# Side-chain substitutions in a minibinder against a serine/threonine protein kinase

Target, a serine/threonine protein kinase sequence: MQEEKKKIVDIKELGLSGGDFNLPLLSQLAGKEIVIREIRFGEGKFGKYAVVKLDSGEEYRTTSEVIMKQLEKMQQVLQDSMVKARVKKVRNYYILD

Starting binder: SFERIAEMFARGDARGDYREAAEALIFLLDTIIENGRNGRALLRRLRRRAGPRLRPSVALAEEFLRAVQDDRSPDTIARLQREVVRARREAVSQ

Backbone model:
């Protein structure tokens, strides 16, 4: 039981996920092959985004609608596998291929 | 939408809520870049209207967007991305 001057605060209320926007953009890896270990989706006050954690432990953020749909489709596979893909720039937007 | 996020930037900047404004700017920039949108005119307008605290950040965002859309060298694009992140941190920490 907490003392009278302390309360329980959900860590999400502290806004620590705001650090996600210090992460580099996934699109910066265009032309490179990556191995995705984990993904997580976020929604801030400005809109939806995703964070991709690579097998190296590095994290990248993306707001690409195309890539986020691809990430949604691979969630089940990521429960027991990692996903290899190349980050590609197609004209003026990005995909995982 | 772009316009709503741009309005959030302008409101934050005018109110002195520089964390809010800088975060709106970064999210706007990311979304323009990664979804292949044309945002040069929007960022130019935001730069012209921005106060002195955040105008350098918007100017860097403009330069970064141009570099990405004009396919400048990877080293140039990476440098500008780091500068955009640093300018955000500096604007918020003052």
């Amino acid at each position: 039981m907490q003392e009278e001057k302390k309360k329980i605060v959900d860590i999400k209320e502290l806004g620590l996920s705001g650090g996600d926007f210090n992460l580099p953009l996934l699109s910066q890896l265009a032309g490179k092959e990556i191995v995705i270990r984990e993904i997580r989706f976020g929604e801030g006050k400005f809109g939806k985004y995703a964070v991709v954690k690579l097998d190296s432990g590095e994290e990248y953020r993306t707001t690409s609608e195309v890539i986020m749909k691809q990430l949604e489709k691979m969630q089940q596979v990521l429960q027991d596998s990692m996903v290899k893909a190349r980050v590609k720039k197609v004209r003026n937007y990005y995909i995982l291929d | 939408s772009f316009e709503r996020i741009a309005e959030m930037f302008a409101r934050g900047d005018a109110r002195g809520d520089y964390r809010e404004a800088a975060e709106a700017l970064i999210f706007l920039l990311d979304t323009i870049i990664e979804n292949g949108r044309n945002g040069r005119a929007l960022l130019r307008r935001l730069r012209r209207r921005a106060g002195p605290r955040l105008r350098p950040s918007v100017a860097l965002a403009e330069e970064f967007l141009r570099a990405v859309q004009d396919d400048r060298s990877p080293d140039t694009i990476a440098r500008l991305q780091r500068e955009v992140v640093r300018a955000r941190r500096e604007a918020v920490s003052q």

All structures, and all judgments of whether binding rises, falls or holds, are computed rather than measured.

1. Ile26Gln and Gln81His alter the starting binder, the first parent. Ile26, in helix 2, grazes target Phe21 and Arg61; Gln81, in helix 5, hydrogen-bonds to target Gln28. Binding is expected to increase. Gln26 packs on Phe21, while His81 only brushes Gln28, and hydrogen bonds to target Thr63 and Asn22 disappear. Closer packing on Phe21 may help, but the contacts do not clearly explain the gain. This mutant becomes the parent.

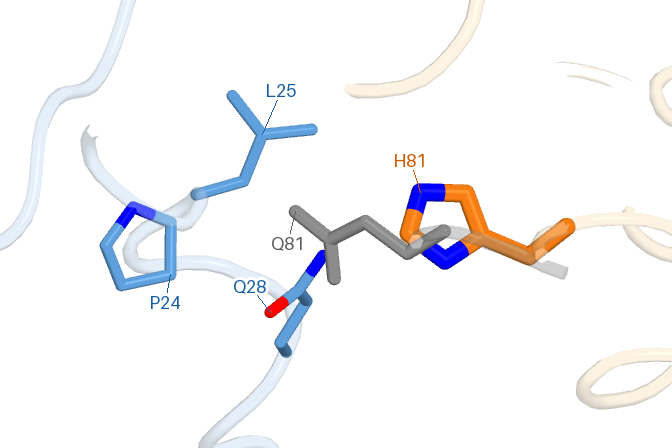
Gln81His near target Pro24, Leu25 and Gln28, with the old side chain gray, the new one orange and target residues blue. These views use one predicted model apiece and draw its polar contacts as dashes; the text follows the consensus of the predictions, so the two can differ.

2. Arg4Asn and Glu20Val replace a helix 1 residue that hydrogen-bonds to the backbone of target Lys45 and Phe46, and a helix 2 residue that forms a salt bridge with Lys45. The pair is a predicted loss for binding. Asn4 makes no lasting contact and Val20 scarcely reaches the target. Shorter, uncharged side chains probably cannot hold this loop. The parent stays.

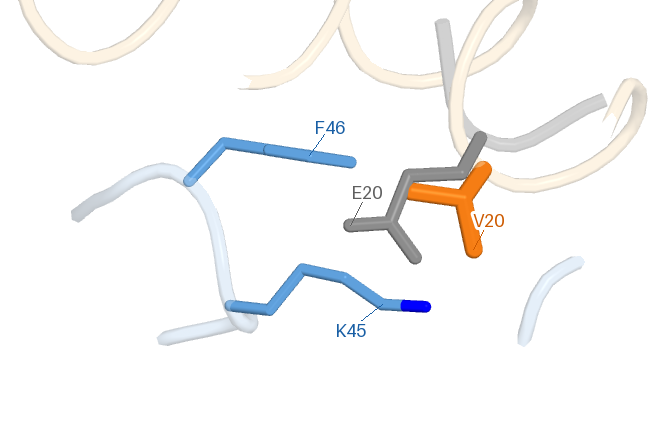
Glu20Val beside target Lys45 and Phe46.

3. Gln26Val and His81Phe change the residues lying against target Phe21 and Gln28, respectively. Predicted affinity sinks below the parent's. Val26 still packs on Phe21, and Phe81 settles on target Leu23 and Pro24, but binder Thr31 and Glu34 each lose a hydrogen bond to target Thr63. The new hydrophobic contact apparently does not compensate, and neither substitution is kept.

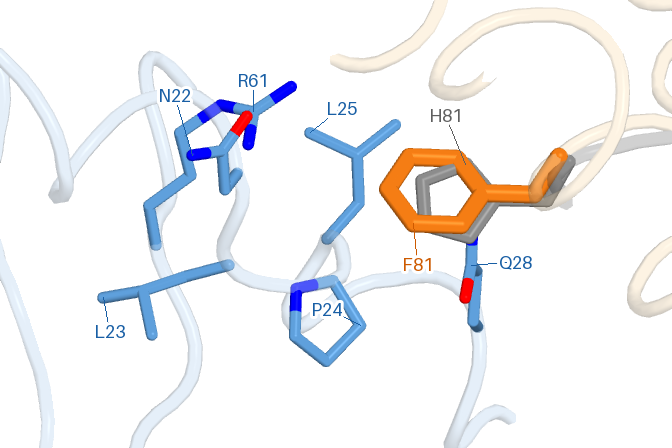
His81Phe, with the old binder laid onto the new pose, near target Leu23, Pro24, Leu25 and Gln28.

4. Glu23Asp, Thr31Asn and Phe64Leu come together. In helix 2, Glu23 packs on target Phe21 and Phe46, and Thr31 hydrogen-bonds to target Thr63; Phe64, in helix 4, has no stable target contact. Modelled binding far outperforms the parent's. Asp23 keeps both aromatic contacts, Asn31 and binder Asp30 now bond to Thr63 through their backbones, and binder His81 packs on target Gln28. Helix 2 may sit better against Thr63, though no single substitution can be credited. All three pass into the new parent.

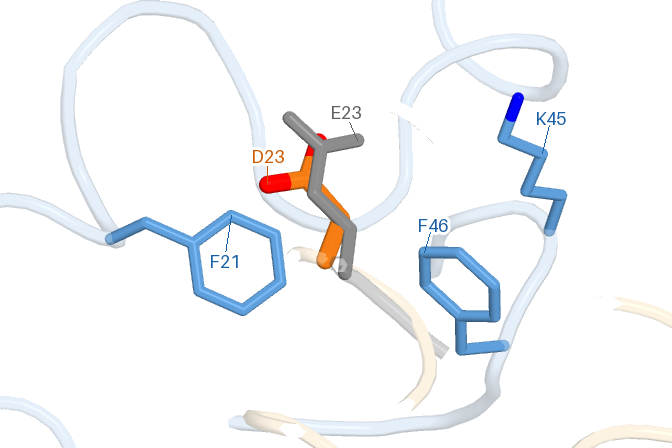
Glu23Asp beside target Phe21, Lys45 and Phe46.

5. Glu20Pro, Arg37Gln and Arg88Lys affect the salt bridges from Glu20 to target Lys45 and from the loop residue Arg37 to target Glu65, along with a glancing contact from helix 5 to target Phe21. The computed interaction is greatly weakened. Both bridges vanish, while Lys88 remains marginal. Lost charge pairing is a likely cause, and proline may also disturb helix 2. The parent is retained.

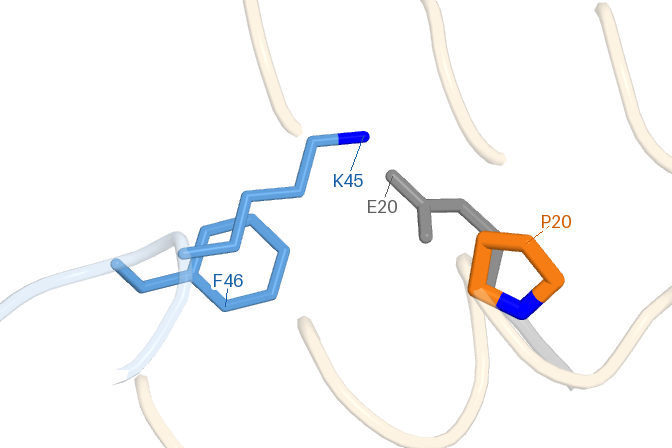
Glu20Pro beside target Lys45 and Phe46.

6. Ala24Pro, Glu34Asp and Gly36Arg span helix 2 and the following loop. Ala24 packs on target Phe46, Glu34 hydrogen-bonds to target Ser27 and Thr62 through Ser64, and Gly36 pairs its backbone with that of target Asn92. Binding is expected to decrease. Pro24 still meets Phe46, but the shorter Asp34 loses Thr62 and the bonds to the Ser27 and Ser64 backbones. Arg36 spreads over target Lys89 through Tyr94, placing its positive charge near Lys89. Reduced reach and repulsion may outweigh the added packing. None is kept.

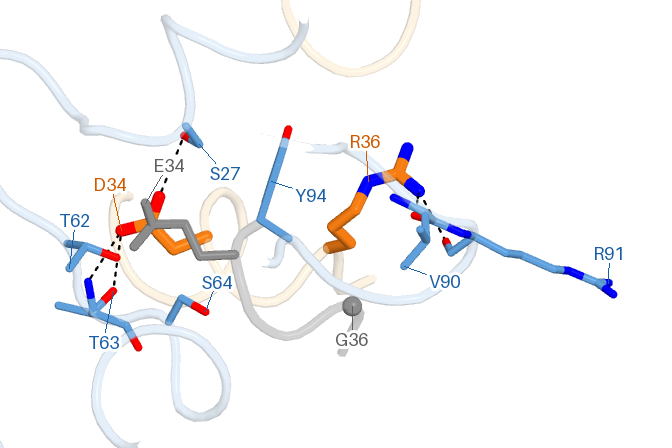
Glu34Asp and Gly36Arg among target Ser27, Thr62, Thr63, Ser64, Val90, Arg91 and Tyr94.

7. Met8Gln, Ala24Val and Gln69Pro follow. Met8, in helix 1, packs on target Lys45 and Phe46, Ala24 also meets Phe46, and Gln69, in helix 4, has no regular target partner. The combination is a large predicted loss. Val24 retains its contact, but the polar Gln8 only skims the loop, and binder hydrogen bonds to target Thr63 and Ser27 lapse. Poorer packing around Phe46 or a proline-distorted helix could be responsible. The parent stands.

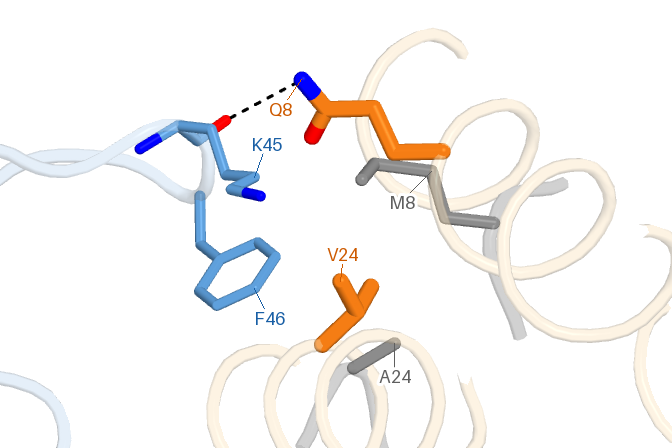
Met8Gln and Ala24Val beside target Lys45 and Phe46.

8. Ala10Ile, in helix 1, and Ser93Ala, near the C terminus, change residues without persistent target contacts. Predicted affinity stays about level with the parent's. The new side chains also remain off the interface, which probably explains the tolerance. They are not carried forward.

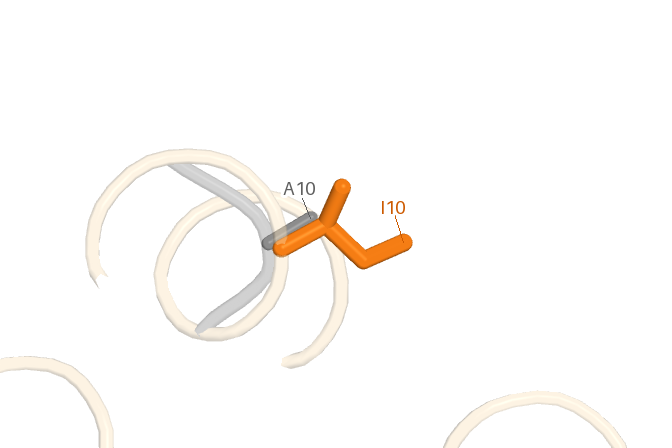
Ala10Ile, with no target residue close enough to be drawn.

9. Ala24Ile and Arg37Ser alter the small side chain against target Phe46 and the partner of target Glu65. Modelled binding falls far short of the parent's. Ser37 forms no bridge. Ile24 packs on Phe46, but binder Asp23 loses that ring and binder Met8 loses target Lys45. The bulkier residue may crowd its neighbors, compounding the missing charge pair. The parent is unchanged.

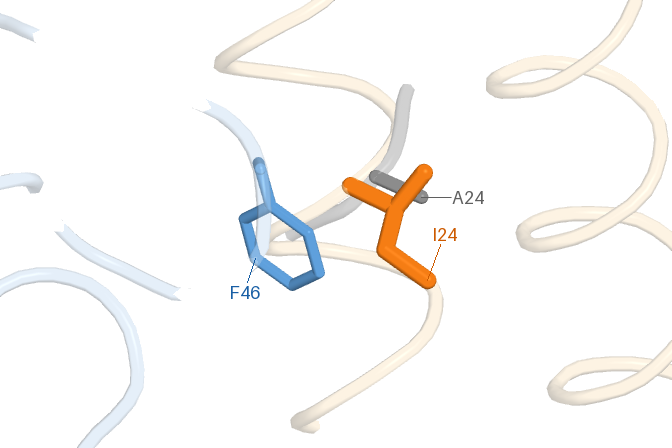
Ala24Ile against target Phe46.

10. Glu20Leu and Ala24Asp move an acid one turn along helix 2, from the position bridging target Lys45 to the one touching target Phe46. The computed interaction is weakened. Leu20 loses contact and Asp24 takes over the bridge, yet the same Met8 and Asp23 contacts disappear as with Ile24. Relocating the charge seems to cost the surrounding packing. Both substitutions are dropped.

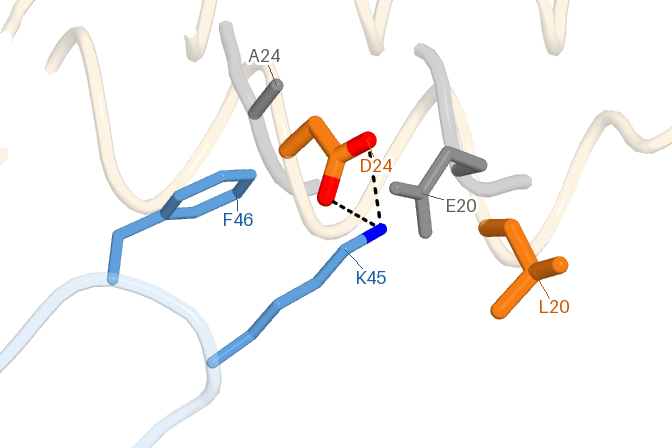
Glu20Leu and Ala24Asp beside target Lys45 and Phe46.

11. Phe27Gln and Glu34Gln change two extensively engaged residues of helix 2. Phe27 packs on target Phe21, Phe46, Gly47, Lys48 and Thr63, while Glu34 bonds to target Ser27 and Thr62 through Ser64. Binding is expected to decrease sharply. Gln27 gains a hydrogen bond to target Arg61 but leaves Gly47, Lys48 and Thr63. Gln34 keeps only Thr62 as a hydrogen-bond partner. Amides probably replace neither the ring's broad surface nor the carboxylate's capacity to accept hydrogen bonds. The parent remains.

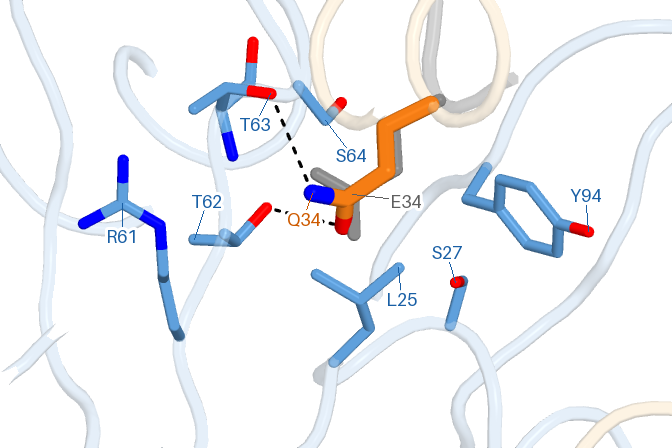
Glu34Gln among target Leu25, Ser27, Thr62, Thr63 and Ser64.

12. Phe27Asn, Asp71Ser and Arg88Lys alter that same ring, a loop residue bridging target Lys89, and the light contact with target Phe21. Together they are a heavy predicted loss. Asn27 touches only target Phe46, Ser71 hardly reaches Lys89, and Lys88 loses contact. The bridge to target Lys45 and the binder's backbone bonds to target Thr63 also go, suggesting that the ring may help seat the whole helix. None is adopted.

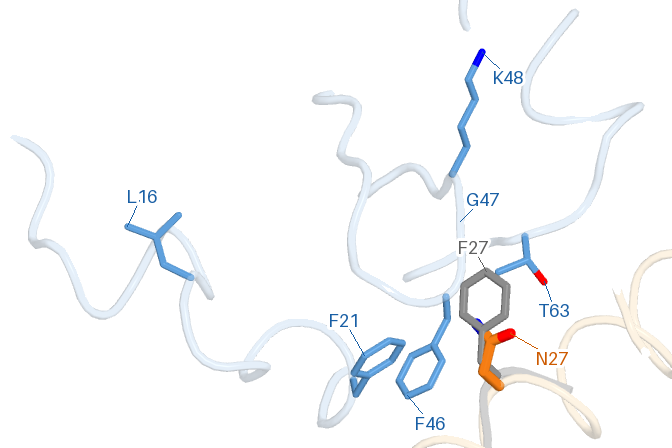
Phe27Asn among target Phe21, Phe46, Gly47, Lys48 and Thr63.

13. Asn31Thr, Glu62Met and Arg88Tyr are next. Asn31 bonds through its backbone to target Thr63, Glu62 in helix 4 has no settled target contact, and Arg88 grazes target Phe21. Predicted affinity drops below the parent's. Thr31 bonds to Thr63, but the backbone bonds from binder positions 30 and 31 are lost; Met62 and Tyr88 stay clear of the target. This reversion is consistent with a role for Asn31 in mutant 4, without isolating it. The parent is kept.

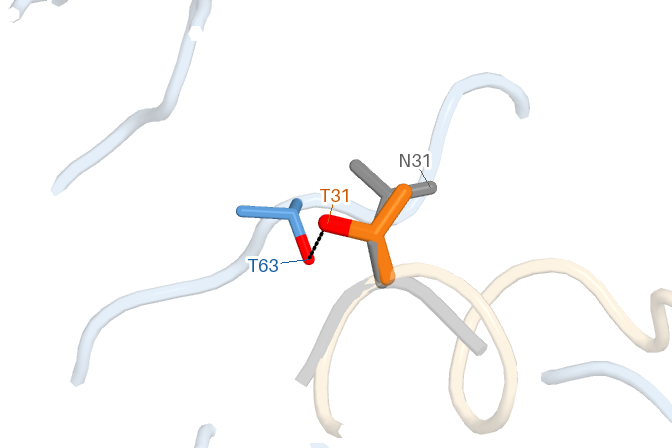
Asn31Thr beside target Thr63.

14. Ile5Val and Ile33Asn replace a helix 1 residue packed on target Phe46 and a helix 2 residue lightly touching target Ser27, Asn92 and Tyr94. Modelled binding badly underperforms the parent's. Val5 keeps its contact and Asn33 remains peripheral, but binder Glu34 loses its packing on target Leu25 and its bonds to Thr62 and the Ser27 backbone. Ile33 may help position its neighbor. Both substitutions are discarded.

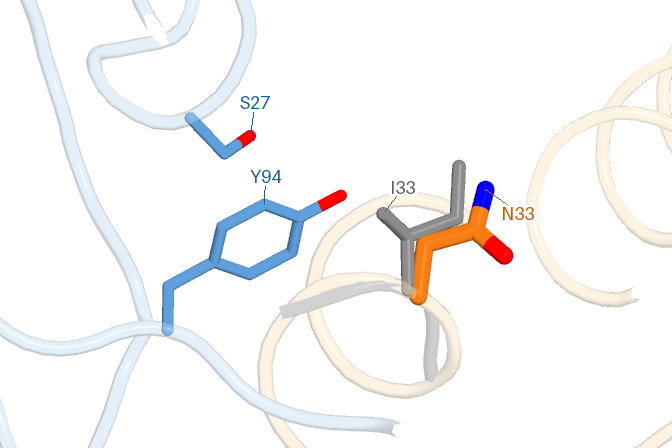
Ile33Asn near target Ser27 and Tyr94.

15. Phe27Met, Asp30Glu and Ile33Glu run along helix 2. Besides the central ring and the peripheral isoleucine, they alter Asp30, which bridges target Arg61 and contacts target Leu25 and Thr63. The computed interaction is much weaker. Met27 reaches only target Phe21 and Phe46, Glu30 keeps the bridge but loses Thr63, and Glu33 bonds to target Tyr94. Binder Glu34 sheds the same hydrogen bonds as with Asn33. Shape appears to matter here as well as charge and hydrophobicity. The parent stays.

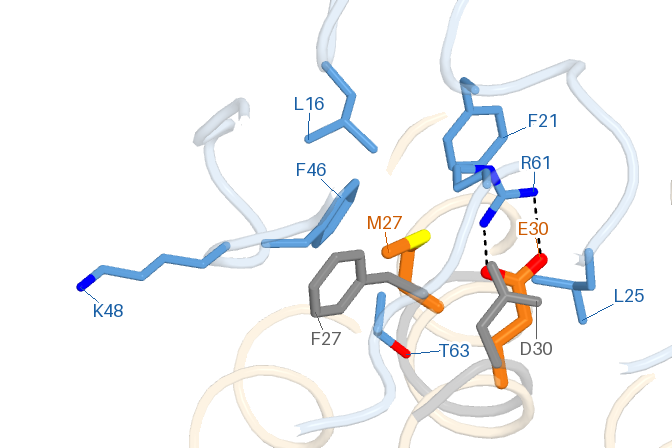
Phe27Met and Asp30Glu among target Phe21, Leu25, Phe46, Lys48, Arg61 and Thr63.

16. Gln26Ala and Arg37Ala shorten the side chains meeting target Phe21 and Glu65. Binding is expected to decrease. Ala26 still packs on Phe21, whereas Ala37 has no partner. The missing salt bridge is the likelier cause, since every mutant lacking Arg37 fares worse, though always with other substitutions present. Neither is kept.

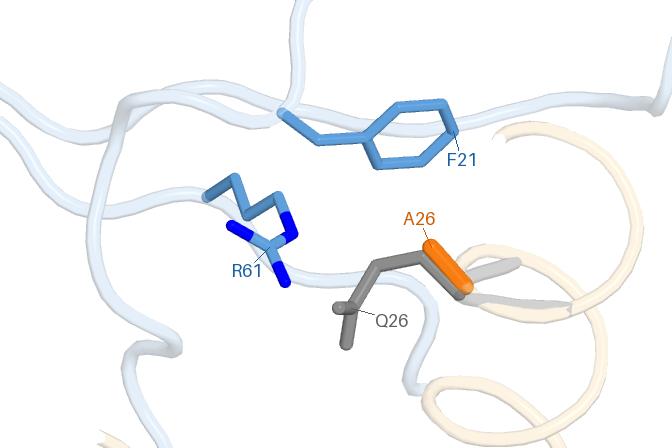
Gln26Ala near target Phe21 and Arg61.

The best design overall is mutant 4, carrying Glu23Asp, Ile26Gln, Thr31Asn, Phe64Leu and Gln81His. It is predicted to bind far better than the starting binder, with a confidently modelled interface.

Final binder: SFERIAEMFARGDARGDYREAADALQFLLDNIIENGRNGRALLRRLRRRAGPRLRPSVALAEELLRAVQDDRSPDTIARLHREVVRARREAVSQ

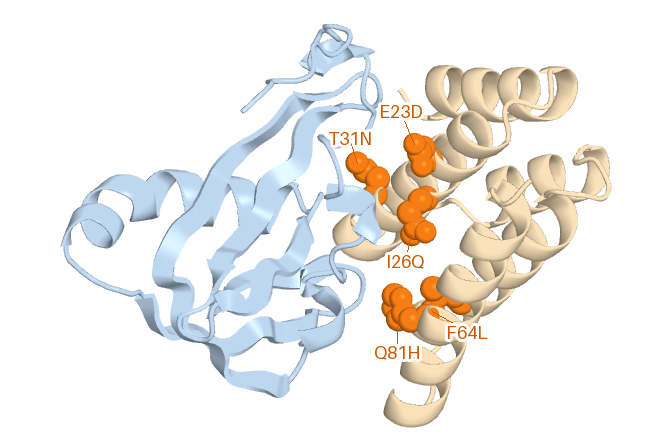
The final complex, with the target pale blue, the binder pale orange and side chains that differ from the start as orange spheres.

The predictions favor an interface built on binder helix 2, although the grouped substitutions make each individual preference an inference. Position 27 suits an aromatic ring spanning target Phe21, Phe46 and Thr63. Position 34 suits glutamate, with the length and charge to engage target Ser27 and Thr62 through Ser64. Binder Asp30 and Asn31 hold target Thr63, and Ile33 may support this arrangement. Around target Phe46, the preferred binder set is Arg4, hydrophobic Ile5 and Met8, Asp23 and a small Ala24. Binder Gln26 and His81 accompany the better models, against target Phe21 and Gln28.

The favored charges pair binder Glu20, Asp30, Arg37 and Asp71 with target Lys45, Arg61, Glu65 and Lys89, respectively. The models argue against removing these pairs, enlarging Ala24, making position 33 polar, putting proline in the helices, or replacing Gly36 with a positive residue near target Lys89. An added contact appears to be worth little if it disturbs those already in place.